Target, a MarR family DNA-binding transcriptional regulator from Pseudonocardiaceae: MASDEQPGGRAELLAAIENAARISAGRGVFFHQAVANRLGINTSDLNCLNILQLSGPLTAGQLAERAGLTKGGAITAALDRMERAGLVERERDPGDRRRTIIRHTQEALDRIAPLMPAEPWQEVYSHFTDAELRTILEYTERSSEAARICVERLLGT

Starting design, a 63-residue minibinder: SPMTENEKSLLKLLSYVLSWAITDGQSDEIINEIKEIMKLVKEGKEDVDDLLARGRQVFERMV

In silico complex, binder last:
């Protein structure tokens, strides 16, 4: 078999990629927790805030669904914490007066920006050509979809 | 008294790190250190950011 004749071949490379990805994910979890602590919220709340930054304003129901906070008043508790911290605002949905619209505040942007230093990432990207970065993007997107499928199989089946 | 949200979050993170350490066969020293940090979180007498930093240092020794 061709792979058995090449020391340090494909299997070793894939194992190294997988191990590096595990370590990177672990470090990301610590970073996410540190940011949440600095903001005075928990990591689930910070995830809600990230969703709002990517999607713009959402109803409480939309945010709850995207954040996986659909049970037992979880979204209400998260919104209370984030509003108390000055990170989100609630207002009545002009299209449905029974619903609230949630948006992040300017204070949230001002507090989060210095916690997200660009320099370490600029250094990383400087090592790669645009073509290599496109390949990395494709890997990242495909890996993200694989993770979504894996979670769906554990929770949905 | 009840734990703060940040203490709860840190405890969940440390439970994840503990599971990782056990699965990877880390030393008793590392496993016990994680458990000690978890105990301190539950006691609520130390700064949660300091305990988070200690947990990160243990994780970096595992990897």
């Amino acid at each position: 078999m061709a792979s058995d004749e090449q020391p340090g071949g494909r299997a070793e490379l894939l194992a190294a990629i997988e191990n590096a990805a595990r370590i990177s994910a672990g470090r990301g979890v610590f970073f996410h927790q540190a940011v949440a602590n600095r903001l005075g919220i928990n990591t689930s709340d910070l995830n809600c805030l990230n969703i709002l930054q990517l999607s713009g304003p959402l109803t409480a129901g939309q945010l709850a669904e995207r954040a996986g906070l659909t049970k037992g008043g979880a979204i209400t508790a998260a919104l209370d914490r984030m509003e108390r911290a000055g990170l989100v605002e609630r207002e009545r949905d002009p299209g449905d007066r029974r619903r609230t619209i949630i948006r992040h505040t300017q204070e949230a942007l001002d507090r989060i920006a210095p916690l997200m230093p660009a320099e370490p990432w600029q250094e990383v990207y400087s090592h790669f050509t645009d073509a290599e970065l496109r390949t990395i993007l494709e890997y990242t997107e495909r890996s993200s979809e694989a993770a979504r499928i894996c979670v769906e199989r554990l929770l949905g089946t | 008294s009840p734990m703060t949200e940040n203490e709860k979050s840190l405890l969940k993170l440390l439970s994840y790190v503990l599971s990782w350490a056990i699965t990877d066969g880390q030393s008793d020293e590392i496993i016990n250190e994680i458990k000690e940090i978890m105990k301190l979180v539950k006691e609520g007498k130390e700064d949660v950011d300091d305990l988070l930093a200690r947990g990160r240092q243990v994780f970096e020794r595992m990897v």

The site centres on a target helix whose nonpolar patch, V29 and F30, lies between R22 and R27 on one side and the polar Q33 and N37 on the other. The binder covers F30 with L13 and V17 from helix 1 and L52, R56 and F59 from helix 3, while its D24 and E60 form salt bridges with target R22 and R27. All structures and effects here are computed, and none is confirmed by experiment.

Each step mutates the parent, the best binder so far. The first combines S to Q at position 9 with V to M at position 63, and the predicted effect is negative. Binder S9, on helix 1, grazes target Q33, N42 and T43, and the terminal V63 rests on target I23. The variant cannot be placed reliably, so crowding by either longer side chain is only a guess.

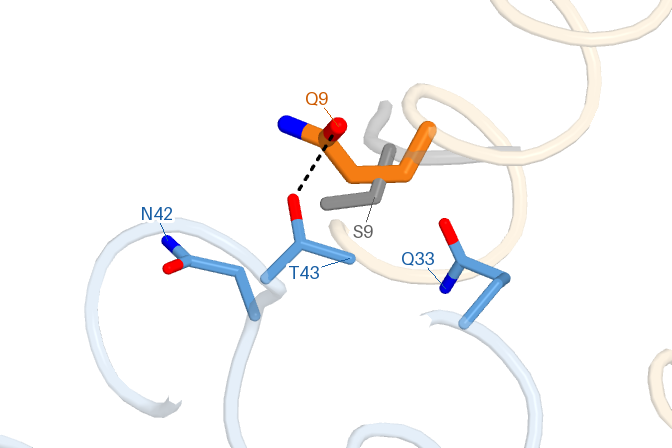
S to Q at position 9, with the old side chain in gray, the new in orange, and target Q33, N42 and T43 in blue. Each close-up shows one of several predicted models, with close polar atoms joined by dashes; a bond that most other predictions lack is treated as absent in the text.

Changing L to K at position 13 brings a large predicted loss. Binder L13 sits against target V29, F30 and Q33, and with lysine no dependable binding arrangement emerges. Burying a charge against this nonpolar patch probably costs too much.

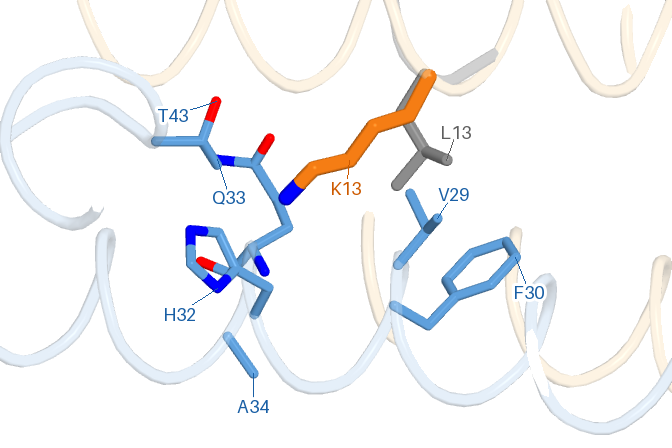
L to K at position 13, overlaid on the parent's pose near target V29, F30 and Q33.

The next step pairs D to V at position 24 with V to F at position 63, and is expected to hurt. It removes the acid that pairs with target R22 and enlarges the residue beside target I23. Either could be responsible, and the variant's position on the target is uncertain.

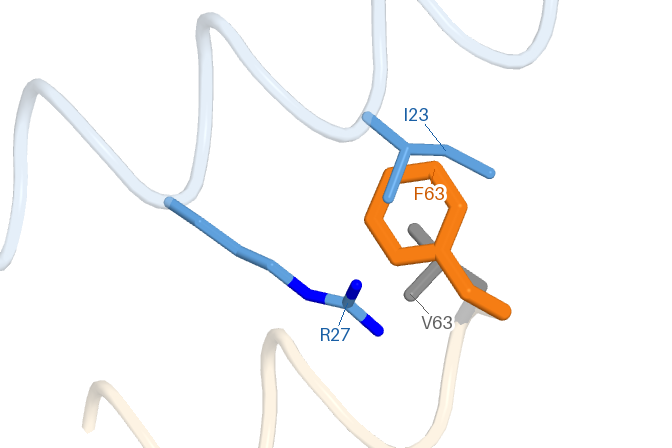
V to F at position 63, overlaid on the parent's pose near target I23 and R27.

With N to Q at position 6, the design comes out ahead in the prediction. On helix 1, N6 leans only on target N37. Glutamine keeps that contact, reaches target G40 and hydrogen bonds to the backbone of G40 and I41, while binder S9 gains a bond to the backbone of target T43. One extra methylene seems to bring the amide within reach of the target's loop. This variant becomes the parent.

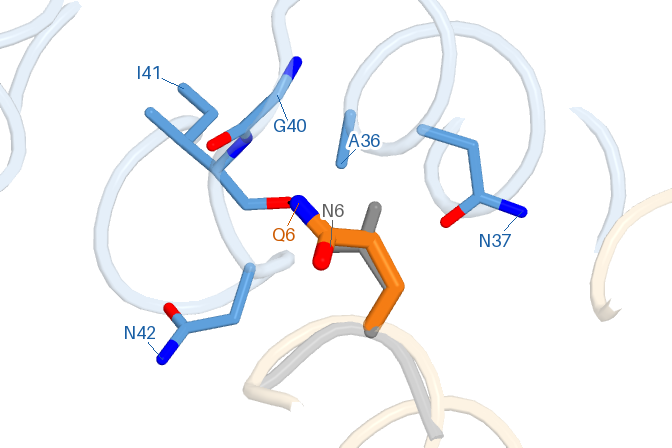
N to Q at position 6, with target N37, G40 and I41.

Mutating A to R at position 53 is predicted to be neutral. Neither side chain at this helix 3 position holds a contact with the target, which likely explains the indifference. The parent keeps A53.

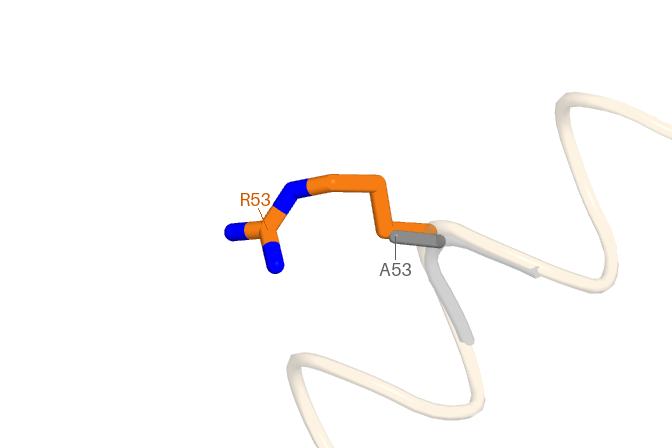
A to R at position 53, with no target residue near enough to draw.

For L to N at position 52, the predicted effect is strongly negative. Binder L52 lies against target F30, Q33 and A34, and the variant finds no convincing placement. In this parent, helix 3 appears to depend on that hydrophobic contact.

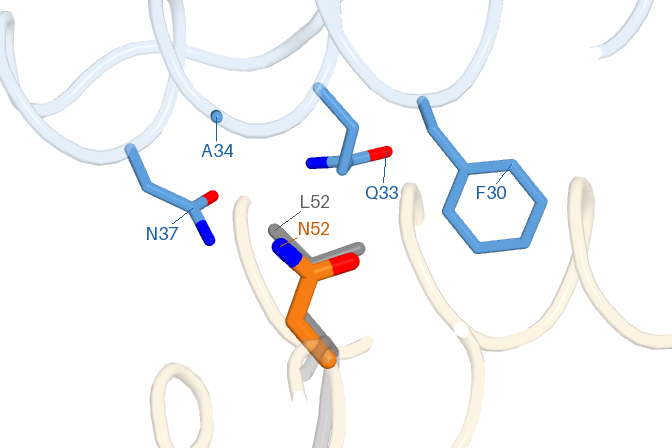
L to N at position 52, overlaid on the parent's pose near target F30, Q33 and A34.

Substituting Q to S at position 6 is expected to hurt badly. Serine is presumably too short to reach target G40 and I41 as glutamine does, although the modelled complex is too uncertain to show what it touches.

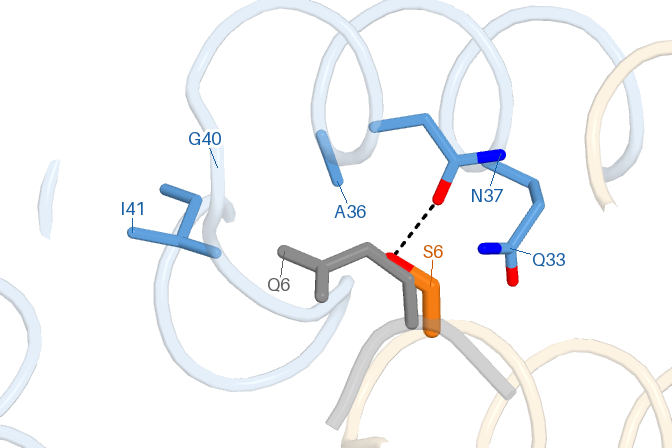
Q to S at position 6, with target N37, G40 and I41.

Together, L to N at position 52 and R to F at position 56 give a predicted gain. Binder N52 gives up leucine's contact with target A34, stays against Q33 and hydrogen bonds to the backbone of F30. Where binder R56 touched target F30, F56 lies against both F30 and R27. Helix 1 adjusts too: S9 and the backbone of Q6 now bond to target Q33, and the bonds to target I41 and T43 disappear.

Since N52 alone was strongly deleterious in the same parent, F56 accounts for the rescue. Its ring plausibly supplies the nonpolar cover for target F30 that was lost with leucine. Both mutations carry forward.

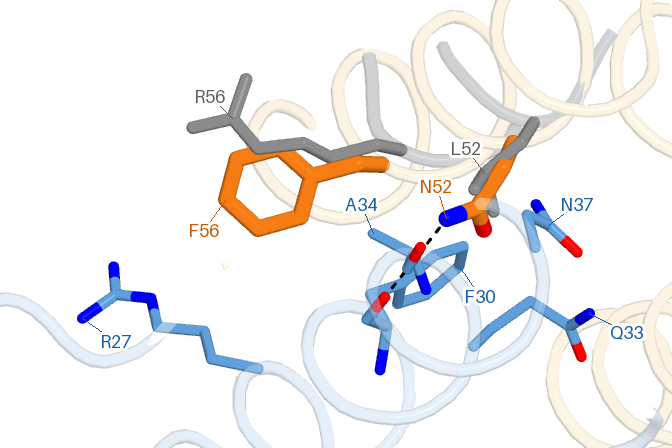
L to N at position 52 and R to F at position 56, with target R27, F30 and Q33.

A variant with Q to A at position 6 and W to Q at position 20 comes out behind in the prediction. Binder A6 only skims target Q33, N37 and I41, and Q20 hardly meets target R22, where the tryptophan ring rested. Both ends of helix 1 lose contact, so the blame cannot be divided.

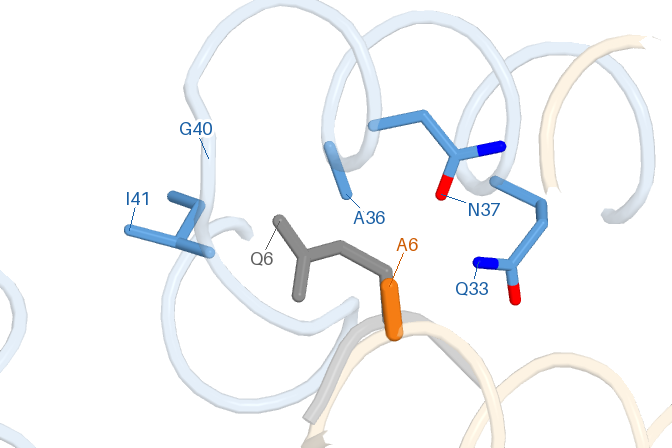
Q to A at position 6, with target Q33, N37, G40 and I41.

Exchanging V to T at position 63 leaves the prediction about level. Threonine has valine's branched shape and touches the same target I23, suggesting that a hydroxyl is tolerated at this edge. V63 stays.

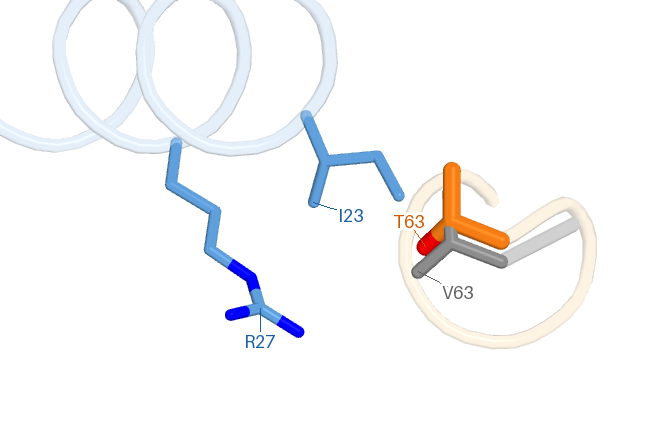
V to T at position 63, with target I23 and R27.

Combining L to Q at position 13 with L to I at position 14 is predicted to be deleterious. Binder Q13 still meets target V29, F30 and Q33, while I14 brushes F30 from a position that had no lasting contact. A polar amide on the nonpolar patch is the likelier cause, in keeping with the lysine result, but this step does not isolate it.

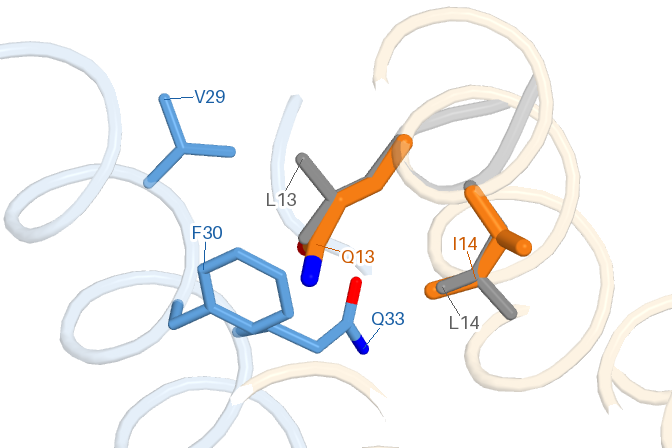
L to Q at position 13 and L to I at position 14, with target V29, F30 and Q33.

The mutation E to D at position 5 yields a predicted loss. The shorter acid on helix 1 forms a salt bridge with target R81 but drops the hydrogen bond to target N42, and binder D49 loses its bond to target N37. The ion pair apparently does not make up for those bonds.

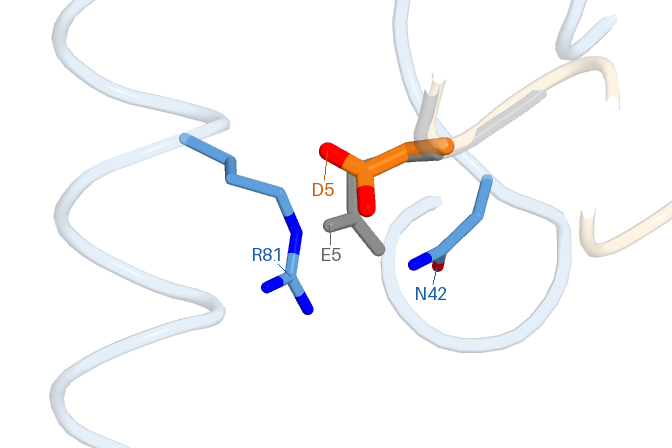
E to D at position 5, with target N42 and R81.

Changing T to K at position 23 is predicted to be beneficial. Neither residue at this helix 1 position contacts the target consistently, so the contacts do not explain the gain. K23 joins the parent.

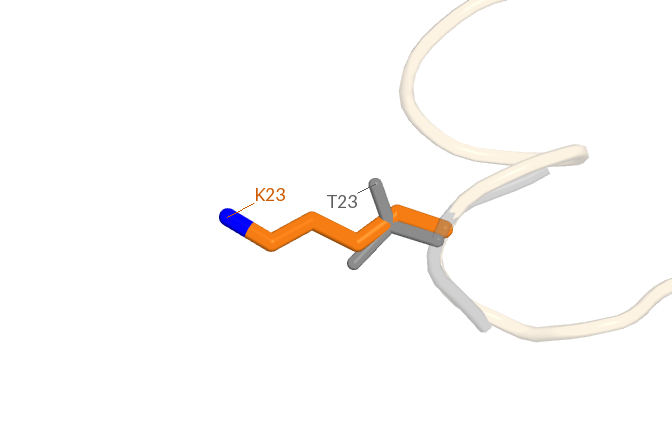
T to K at position 23, with no target residue near enough to draw.

Reverting N to L at position 52 has a neutral predicted effect. Leucine trades the bond to the backbone of target F30 for its former packing against F30 and A34. Helix 1 loses its bonds to target Q33, but Q6 bonds to target G40 and W20 reaches target G26. With F56 present, either residue seems to serve, and the parent retains N52.

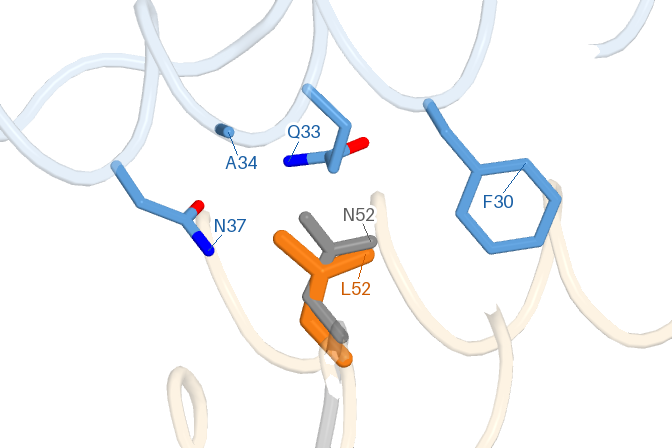
N to L at position 52, with target F30, Q33 and A34.

With N to E at position 52, the design falls far behind in the prediction. Glutamate touches target A34 and forms a salt bridge with R38, but leaves F30 and Q33, and binder Q6 and S9 also lose their bonds to Q33. Leucine lost those two bonds without harm, so the likelier problem is a charge that pulls away from the centre of the site.

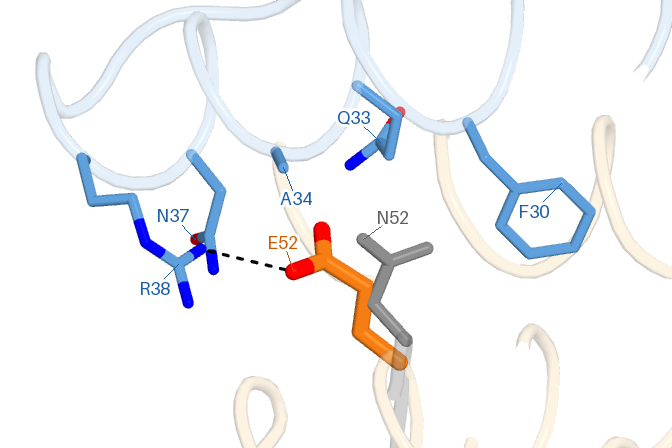
N to E at position 52, with target F30, Q33, A34 and R38.

Pairing Q to D at position 6 with L to V at position 13 is expected to hurt. Binder D6 makes only glancing contact with target N37 and the following loop, and V13 keeps target V29 and F30 but no longer reaches Q33. Binder F56 also loses target R27. Both new side chains are shorter, and either lost reach or the added charge could matter.

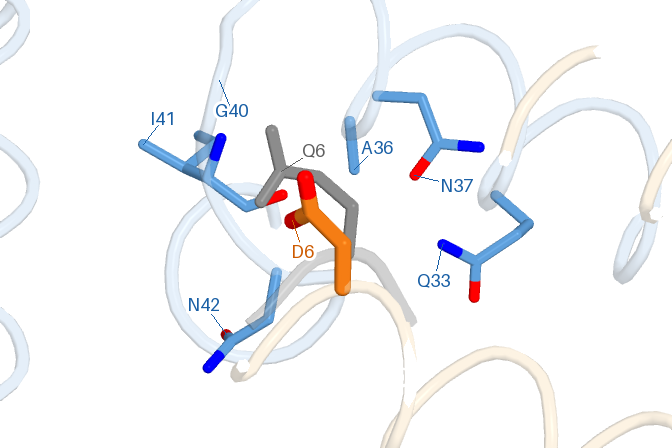
Q to D at position 6, with target Q33, N37, G40 and I41.

The best design overall carries Q6, K23, N52 and F56, and comes out far ahead of the start in the prediction, with a confidently modelled interface: SPMTEQEKSLLKLLSYVLSWAIKDGQSDEIINEIKEIMKLVKEGKEDVDDLNARGFQVFERMV

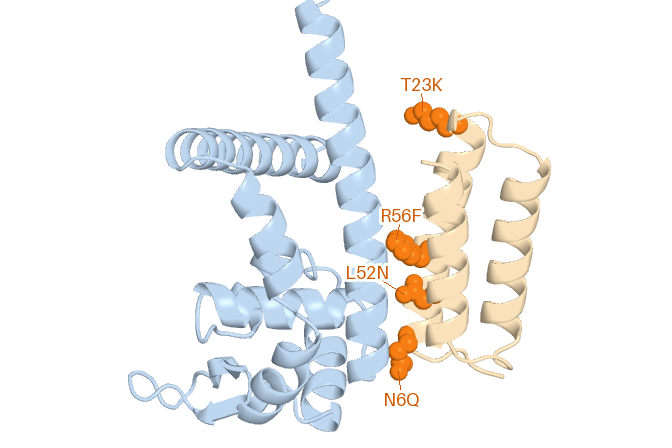
The final complex, with the target in pale blue, the binder in pale orange, and side chains that differ from the start as orange spheres.

Against this target, the predictions favor hydrophobic cover for F30, with leucine at binder position 13 and phenylalanine at 56, alongside the unvaried V17 and F59. Once F56 is present, position 52 accepts leucine or asparagine. Toward the target's G40 to N42 loop, they favor long polar side chains, glutamine at 6 and glutamate at 5. Lysine at 23 is preferred for reasons the contacts leave open.

Around this core, the modelled interface pairs binder D24, E60 and D49 with target R22, R27 and R38, lays W20 on target R22, and accepts valine or threonine at 63 beside target I23, though no step isolates the worth of these contacts. The predictions argue against lysine at 13, glutamate at 52, asparagine at 52 without F56, and shorter side chains at 5 or 6. They also caution against trading established contacts for a new salt bridge.